Fitting a minibinder to an EFTu-like domain

The starting design was a helical minibinder of 86 residues, and it sat with its third and fourth helices against a patch of strands and loops on its target, a translation elongation factor EFTu-like domain-containing protein. Every structure and binding outcome here was predicted from a modelled interface, and none was measured.

The target sequence: MVEEKEDKKDQPKTEPKADKQPEGKAIGKISHYFGKLGVGIVELTGGLKVGDKIAILGATTDIEQTVESLELDHKSVEEAKSGDAIGLKVKDKTREGDTVYKL

The starting binder: SPEVERKRRELKAFLEDVRKNPKNYTADAVLRKIESVLPDIDDEDRREIKKAAKIFFAGKLAALAHLPLRMLVESILEEAERAENQ

In silico complex, binder last:
Amino acid sequence: MVEEKEDKKDQPKTEPKADKQPEGKAIGKISHYFGKLGVGIVELTGGLKVGDKIAILGATTDIEQTVESLELDHKSVEEAKSGDAIGLKVKDKTREGDTVYKL
Amino acid sequence: SPEVERKRRELKAFLEDVRKNPKNYTADAVLRKIESVLPDIDDEDRREIKKAAKIFFAGKLAALAHLPLRMLVESILEEAERAENQ
Repeated sequence: MVEEKEDKKDQPKTEPKADKQPEGKAIGKISHYFGKLGVGIVELTGGLKVGDKIAILGATTDIEQTVESLELDHKSVEEAKSGDAIGLKVKDKTREGDTVYKL
Repeated sequence: SPEVERKRRELKAFLEDVRKNPKNYTADAVLRKIESVLPDIDDEDRREIKKAAKIFFAGKLAALAHLPLRMLVESILEEAERAENQ
């Protein structure tokens, strides 16, 4: 008598966060990250305003934060739109290719 | 510090000229100018500045990539001012 293995104990202790989809619209990706500054460069595909809540998700990234400032063309702005490339202060490390969601 | 402020003004003017007249510069020339004003930058800062300059001269994100150049230079100037106070 052999029991079937039920080692089907599929318990990923740490699920890859990149597979999680927030309830938000994807509005861009981190195209470059400057670690000393804590700044990600984002090419926007959707609108973004100071005060919006965002998530940044990637294989090793799972950040939720409020947008505290946006930089466009060397100026702080209150709002940016699809097609803009902006500097975004991020609270933790991001990587190129991480997706930004507006929540 | 008056010396740090003079360096700040010099590099701010230089980087503005780079933004307005990119054809007059290369990424290496930008790095060399910054190093001439701030000779004690470490290898990490040098790498980050070079990365930002190369992205700027790649053309697609030129205006936006000038932002990290300014911020990196300012960060180094602030660290230099702190070191003077030690």

On the binder's third helix, Glu48, Lys51 and Ala52 gathered around target Phe34, while Ile55 rested on target His32. From the fourth helix, Leu64 lay against target Ile41, Ala85 and Ile86, and Pro68, Met71 and Leu72 covered the hydrophobic patch formed by target Phe34, Leu37 and Val39. Binder Asp45 and Glu79 formed salt bridges with target Lys36. Each mutant was built on the current lead, meaning the best design so far, and compared with it.

Once E48Q/L72V was introduced, the design became a weaker binder in the prediction. Binder Glu48 had leaned on target Phe34 and hydrogen-bonded to the backbone of target Gly35, while binder Leu72 had touched target Leu37. Glutamine removed a charge and valine shortened a hydrophobic side chain. Either could have mattered, but the mutant could not be placed reliably on the target.

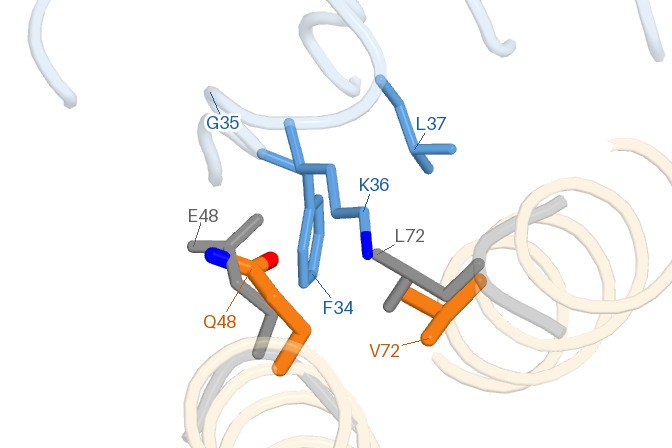
E48Q/L72V is shown near target Phe34, Gly35 and Leu37, with old side chains in gray, new ones in orange and target residues in blue. Each close-up shows one of several predicted models, with close polar atoms joined by dashes; only those that persist from model to model count as bonds in the text.

For A52Y/P68L, the computed result was a loss of binding relative to the current lead. Binder Ala52 and Pro68 had both sat against target Phe34. Larger side chains may have crowded that ring, although no dependable model of the complex emerged to show it.

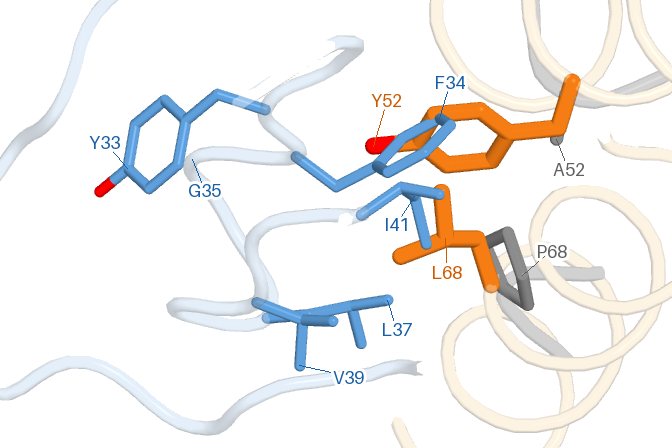
A52Y/P68L is laid onto the earlier design's pose, beside target Phe34, Leu37 and Val39.

With I55R/L61F, the binder was expected to grip the target more loosely than the current lead did. Binder Ile55 had contacted target His32, and Leu61, in a binder loop, had contacted target Glu43. The mutations brought in a long, charged side chain and a bulky ring, and where these would settle remained uncertain.

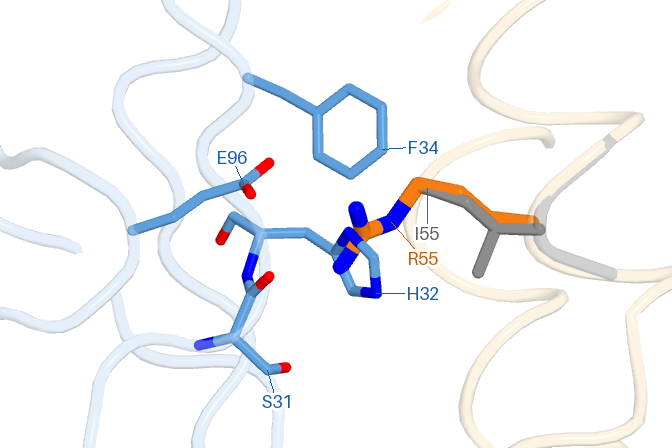
I55R is overlaid on the earlier design's pose, with target His32, Phe34 and Glu96.

Relative to the current lead, R70E/E79K seemed to disfavor complex formation in the model. Both mutations reversed charges on the binder's fourth helix, where Arg70 had rested on target His74 and Glu79 had paired with target Lys36. One lysine facing another could have been repulsive, but without a trustworthy pose that stayed an inference.

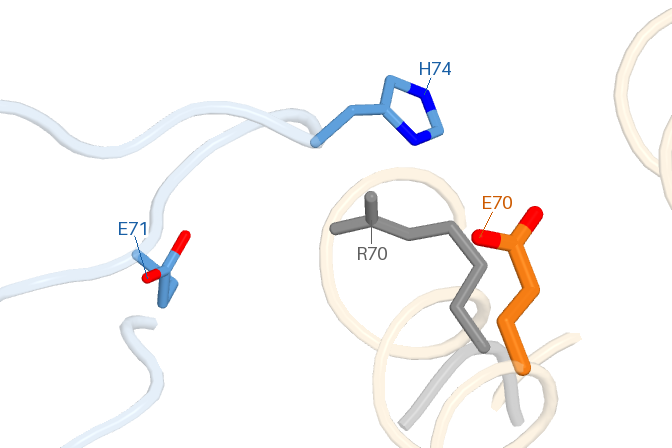
R70E is shown with target Glu71 and His74.

Checked computationally, D45E/E48D looked like a downgrade. The charges were unchanged, but the binder side chain that had paired with target Lys36 grew by a carbon, and the one that had reached the backbone of target Gly35 shrank by one. The new contacts were unresolved, though the result suggested that charge alone was not enough and reach mattered too.

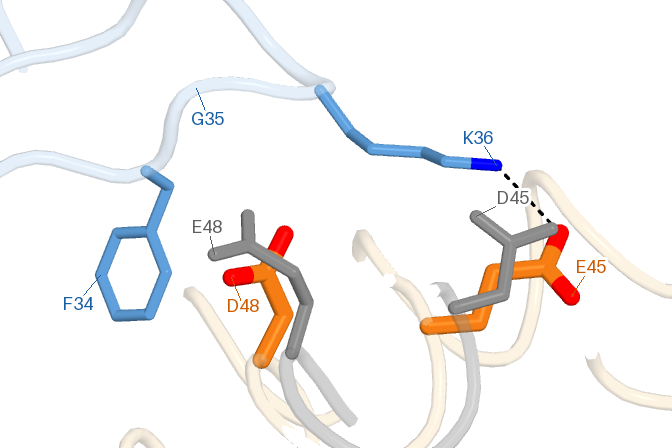
D45E/E48D appears beside target Phe34, Gly35 and Lys36.

With A52L/L64Y in place, the binder plausibly bound worse, according to the prediction. Binder Ala52 had fitted against target Phe34, and binder Leu64 against target Ile41, Ala85 and Ile86. Both sites may have had little room for extra bulk, but the modelling found no convincing arrangement to inspect.

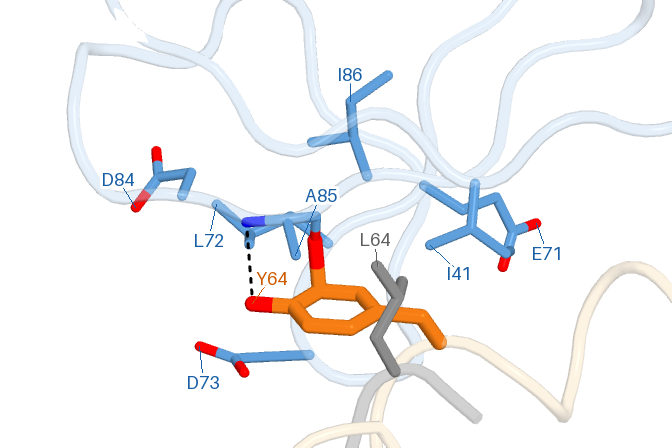
L64Y is shown among target Ile41, Glu71, Ala85 and Ile86.

Once D42E/D45Y was introduced, the design became a tighter binder in the prediction. Asp42, in a binder loop, had made no lasting contact, whereas the longer Glu42 formed a salt bridge with target Lys36. Binder position 45 gave up its own bridge, and the new tyrosine lay against that same lysine. A lysine offers both a charged tip and a hydrocarbon stem, so an acid and a ring may have suited it well together. Elsewhere, binder Lys60 gained a salt bridge with target Glu43, and binder His66 lost its hydrogen bond to target His74. Both mutations were carried forward into the current lead.

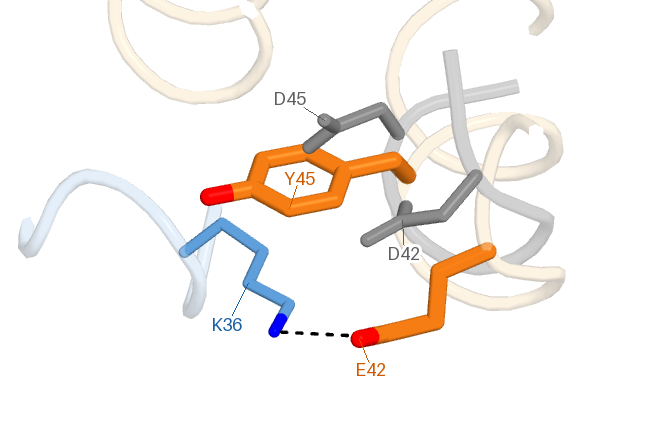
D42E/D45Y is shown around target Lys36.

For A63P/P68M, the computed result was a large gain in binding over the current lead. On the binder's fourth helix, Pro68 had touched only target Phe34, but Met68 extended across target Phe34, Leu37 and Val39. A long, flexible, nonpolar side chain plausibly filled that hydrophobic patch better. Binder Pro63 stayed against target Asp73 and His74, though without the backbone hydrogen bond that alanine had made to the histidine, and binder Arg19 also lost touch with that residue. This mutant could not separate the effects of its two mutations, and both joined the current lead.

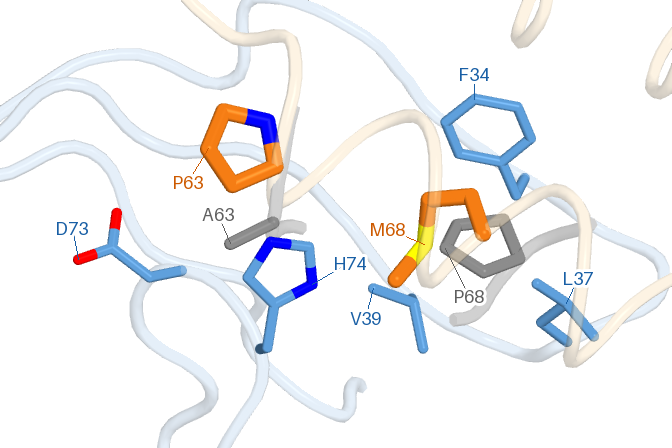
A63P/P68M is shown with target Phe34, Leu37, Val39, Asp73 and His74.

With A29K/P63G, the binder was expected to grip about as tightly as the current lead did. Position 29, on the binder's second helix, had no steady contact as either residue. Binder Gly63 only grazed target Asp73 and His74, while binder Leu64 picked up a contact with that aspartate. The proline therefore seemed dispensable, which pointed indirectly to Met68 as the larger part of the preceding gain. The current lead was kept.

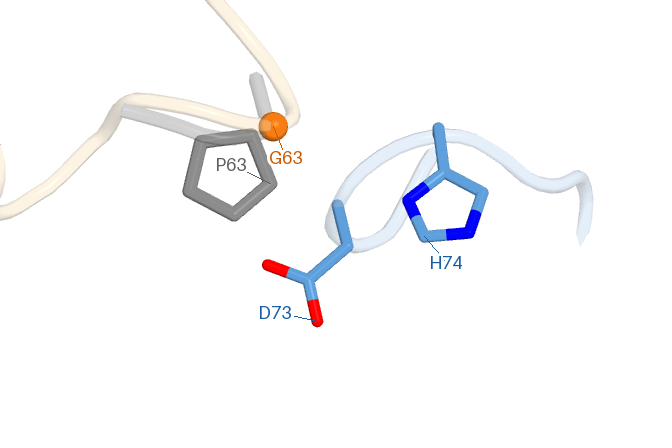
P63G appears next to target Asp73 and His74.

Relative to the current lead, P63S/M68D seemed to strongly disfavor complex formation in the model. No reliable pose was found, but aspartate put a charge where binder Met68 had covered target Phe34, Leu37 and Val39, and burying a charge among nonpolar groups is costly. Since binder position 63, beside target Asp73 and His74, had tolerated glycine, the aspartate was the likelier cause.

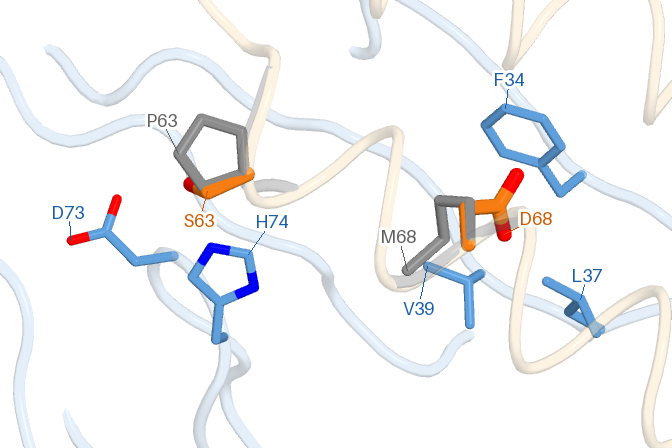
P63S/M68D is laid onto the earlier design's pose, with target Phe34, Leu37, Val39, Asp73 and His74.

Checked computationally, E48L/M71I looked like a major downgrade. In the current lead, binder Glu48 hydrogen-bonded to the backbone of target Gly35 and Lys36. Leucine still lay against target Phe34 and Lys36 but had no polar group to make those bonds. Binder Ile71 touched target Leu37 as methionine had, yet binder Met68 lost its contact with that residue. The missing hydrogen bonds and the disturbed packing may both have contributed.

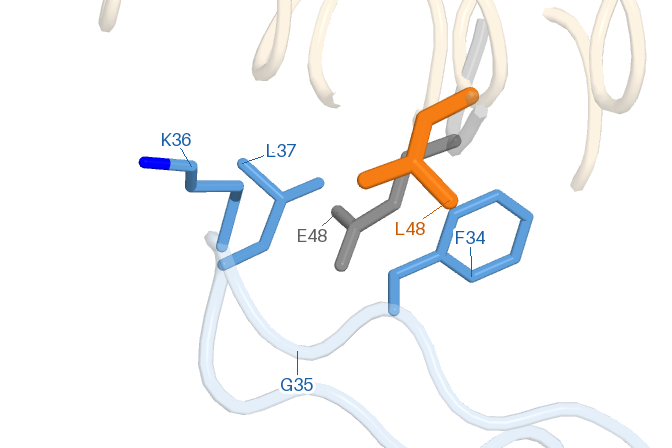
E48L is shown against target Phe34, Gly35, Lys36 and Leu37.

With Y45E/L64S in place, the prediction was that the binder bound far worse. Binder Glu45 stayed against target Lys36 and added a salt bridge to it. Binder Leu64 had spanned target Ile41, Glu71, Ala85 and Ile86, whereas serine kept only the Ile41 contact and hydrogen-bonded to the Ala85 backbone. Binder Arg19 and His66 regained target His74, and binder Leu61 regained target Glu43. These additions apparently could not repay the loss of the leucine's nonpolar surface, the tyrosine's ring, or both.

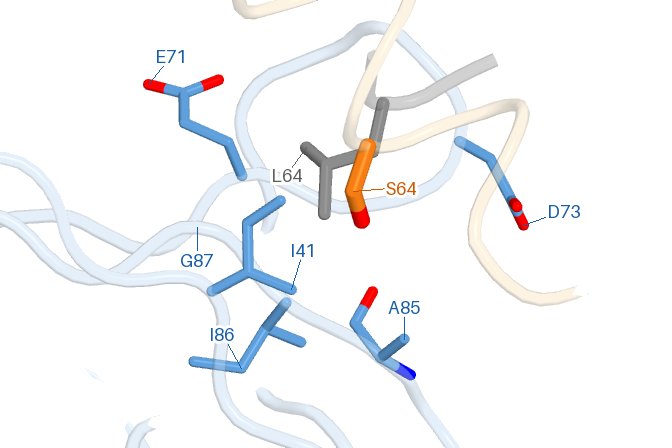
L64S is shown among target Ile41, Glu71, Ala85 and Ile86.

Once Y45D/M68L was introduced, the design became a weaker predicted binder. Binder Asp45 and Glu79 resumed their salt bridges with target Lys36, and binder Leu72 came into contact with it, while binder Glu42 and Glu44 let go. Binder Leu68 kept target Phe34 and Leu37 but traded Val39 for Ile41. The loss could have reflected the rearrangement around the lysine, or a branched side chain fitting the patch less well than methionine.

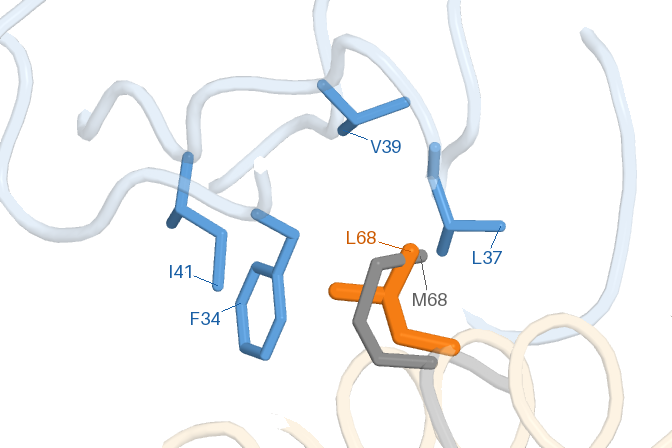
M68L appears with target Phe34, Leu37, Val39 and Ile41.

For E48M/K51L, the computed result was a loss of binding relative to the current lead. Both new binder side chains still touched target Phe34, but the hydrogen bonds from Glu48 to the target backbone at Gly35 and Lys36 were gone, as was the one from Lys51 to the target backbone at Tyr33. Binder Met68 again slipped off target Leu37. Hydrophobic contact seemed a poor substitute for polar anchoring along this stretch.

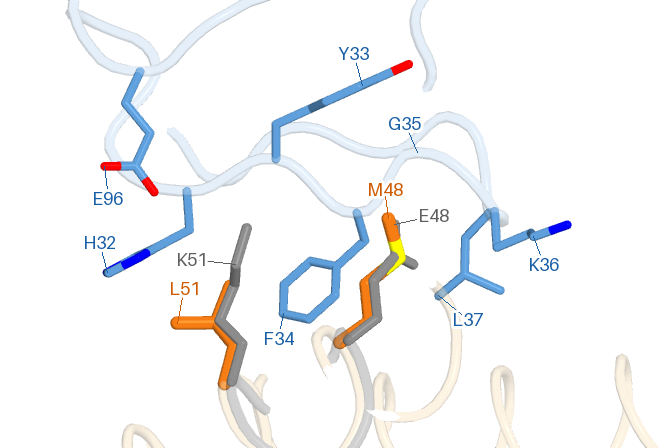
E48M/K51L is shown along target Tyr33, Phe34, Gly35 and Lys36.

With E48I/K60H, the binder was expected to hold the target more loosely than the current lead did. Binder Ile48 kept contact with target Phe34 and Lys36 but made no hydrogen bonds to the backbone there. In the binder's loop, His60 offered target Glu43 a hydrogen bond in place of lysine's salt bridge. Either change could have accounted for the loss, which came even though binder Arg19 returned to target His74.

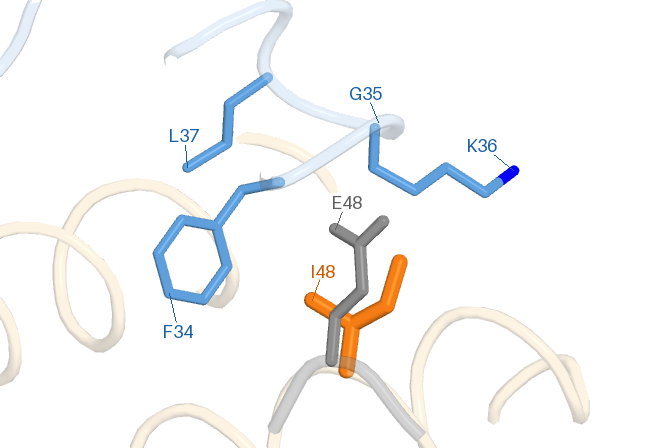
E48I is shown beside target Phe34, Gly35 and Lys36.

Relative to the current lead, Y45Q/E48N seemed to disfavor complex formation sharply in the model. Glutamine removed the binder ring that had lain on target Lys36, and asparagine, shorter than glutamate and uncharged, may have failed to reach the target backbone at Gly35 and Lys36. The mutant's placement was too uncertain to confirm either idea.

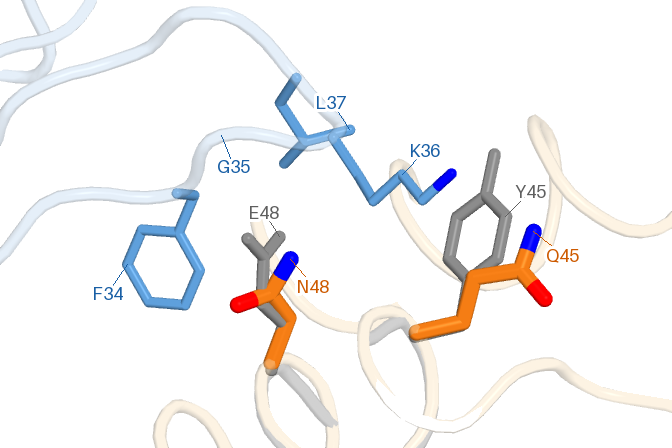
Y45Q/E48N is overlaid on the earlier design's pose, near target Phe34, Gly35 and Lys36.

The best design overall was therefore the one carrying D42E/D45Y/A63P/P68M. It was predicted to bind far better than the starting design, and its interface was modelled with confidence.

Its sequence: SPEVERKRRELKAFLEDVRKNPKNYTADAVLRKIESVLPDIEDEYRREIKKAAKIFFAGKLAPLAHLMLRMLVESILEEAERAENQ

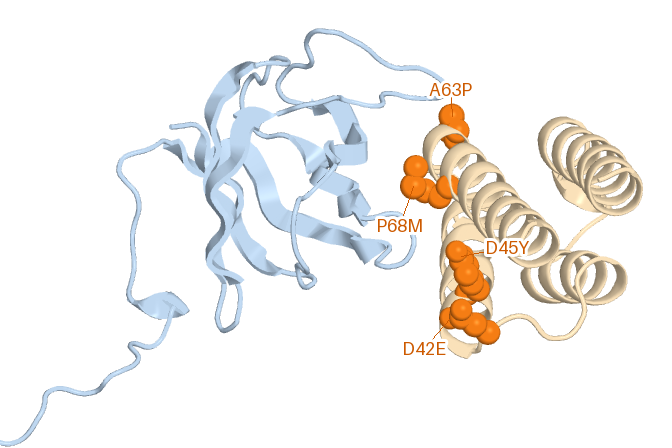
The whole final complex is shown with the target in pale blue, the binder in pale orange and the side chains that differ from the start as orange spheres.

So what did this target want from a binder? The predictions favored hydrophobic coverage from the binder's fourth helix, with a flexible Met68 across target Phe34, Leu37 and Val39, Leu64 over target Ile41, Ala85 and Ile86, and Met71 and Leu72 on target Leu37. Beside that they favored polar anchors, with binder Glu48 and Lys51 bonded to the target backbone and binder Lys60 paired with target Glu43. Target Lys36 appeared best served by an acid at binder position 42 together with a tyrosine at 45, while binder position 63 accepted either proline or glycine.

The predictions went against a charge at binder position 68, serine or tyrosine at 64, extra bulk at 52, and every replacement tried for Glu48. Because the mutations always came in pairs, each of these single-position preferences remained an inference. Taken together, they favored filling the target's hydrophobic patch while keeping the hydrogen bonds to the backbone beside it.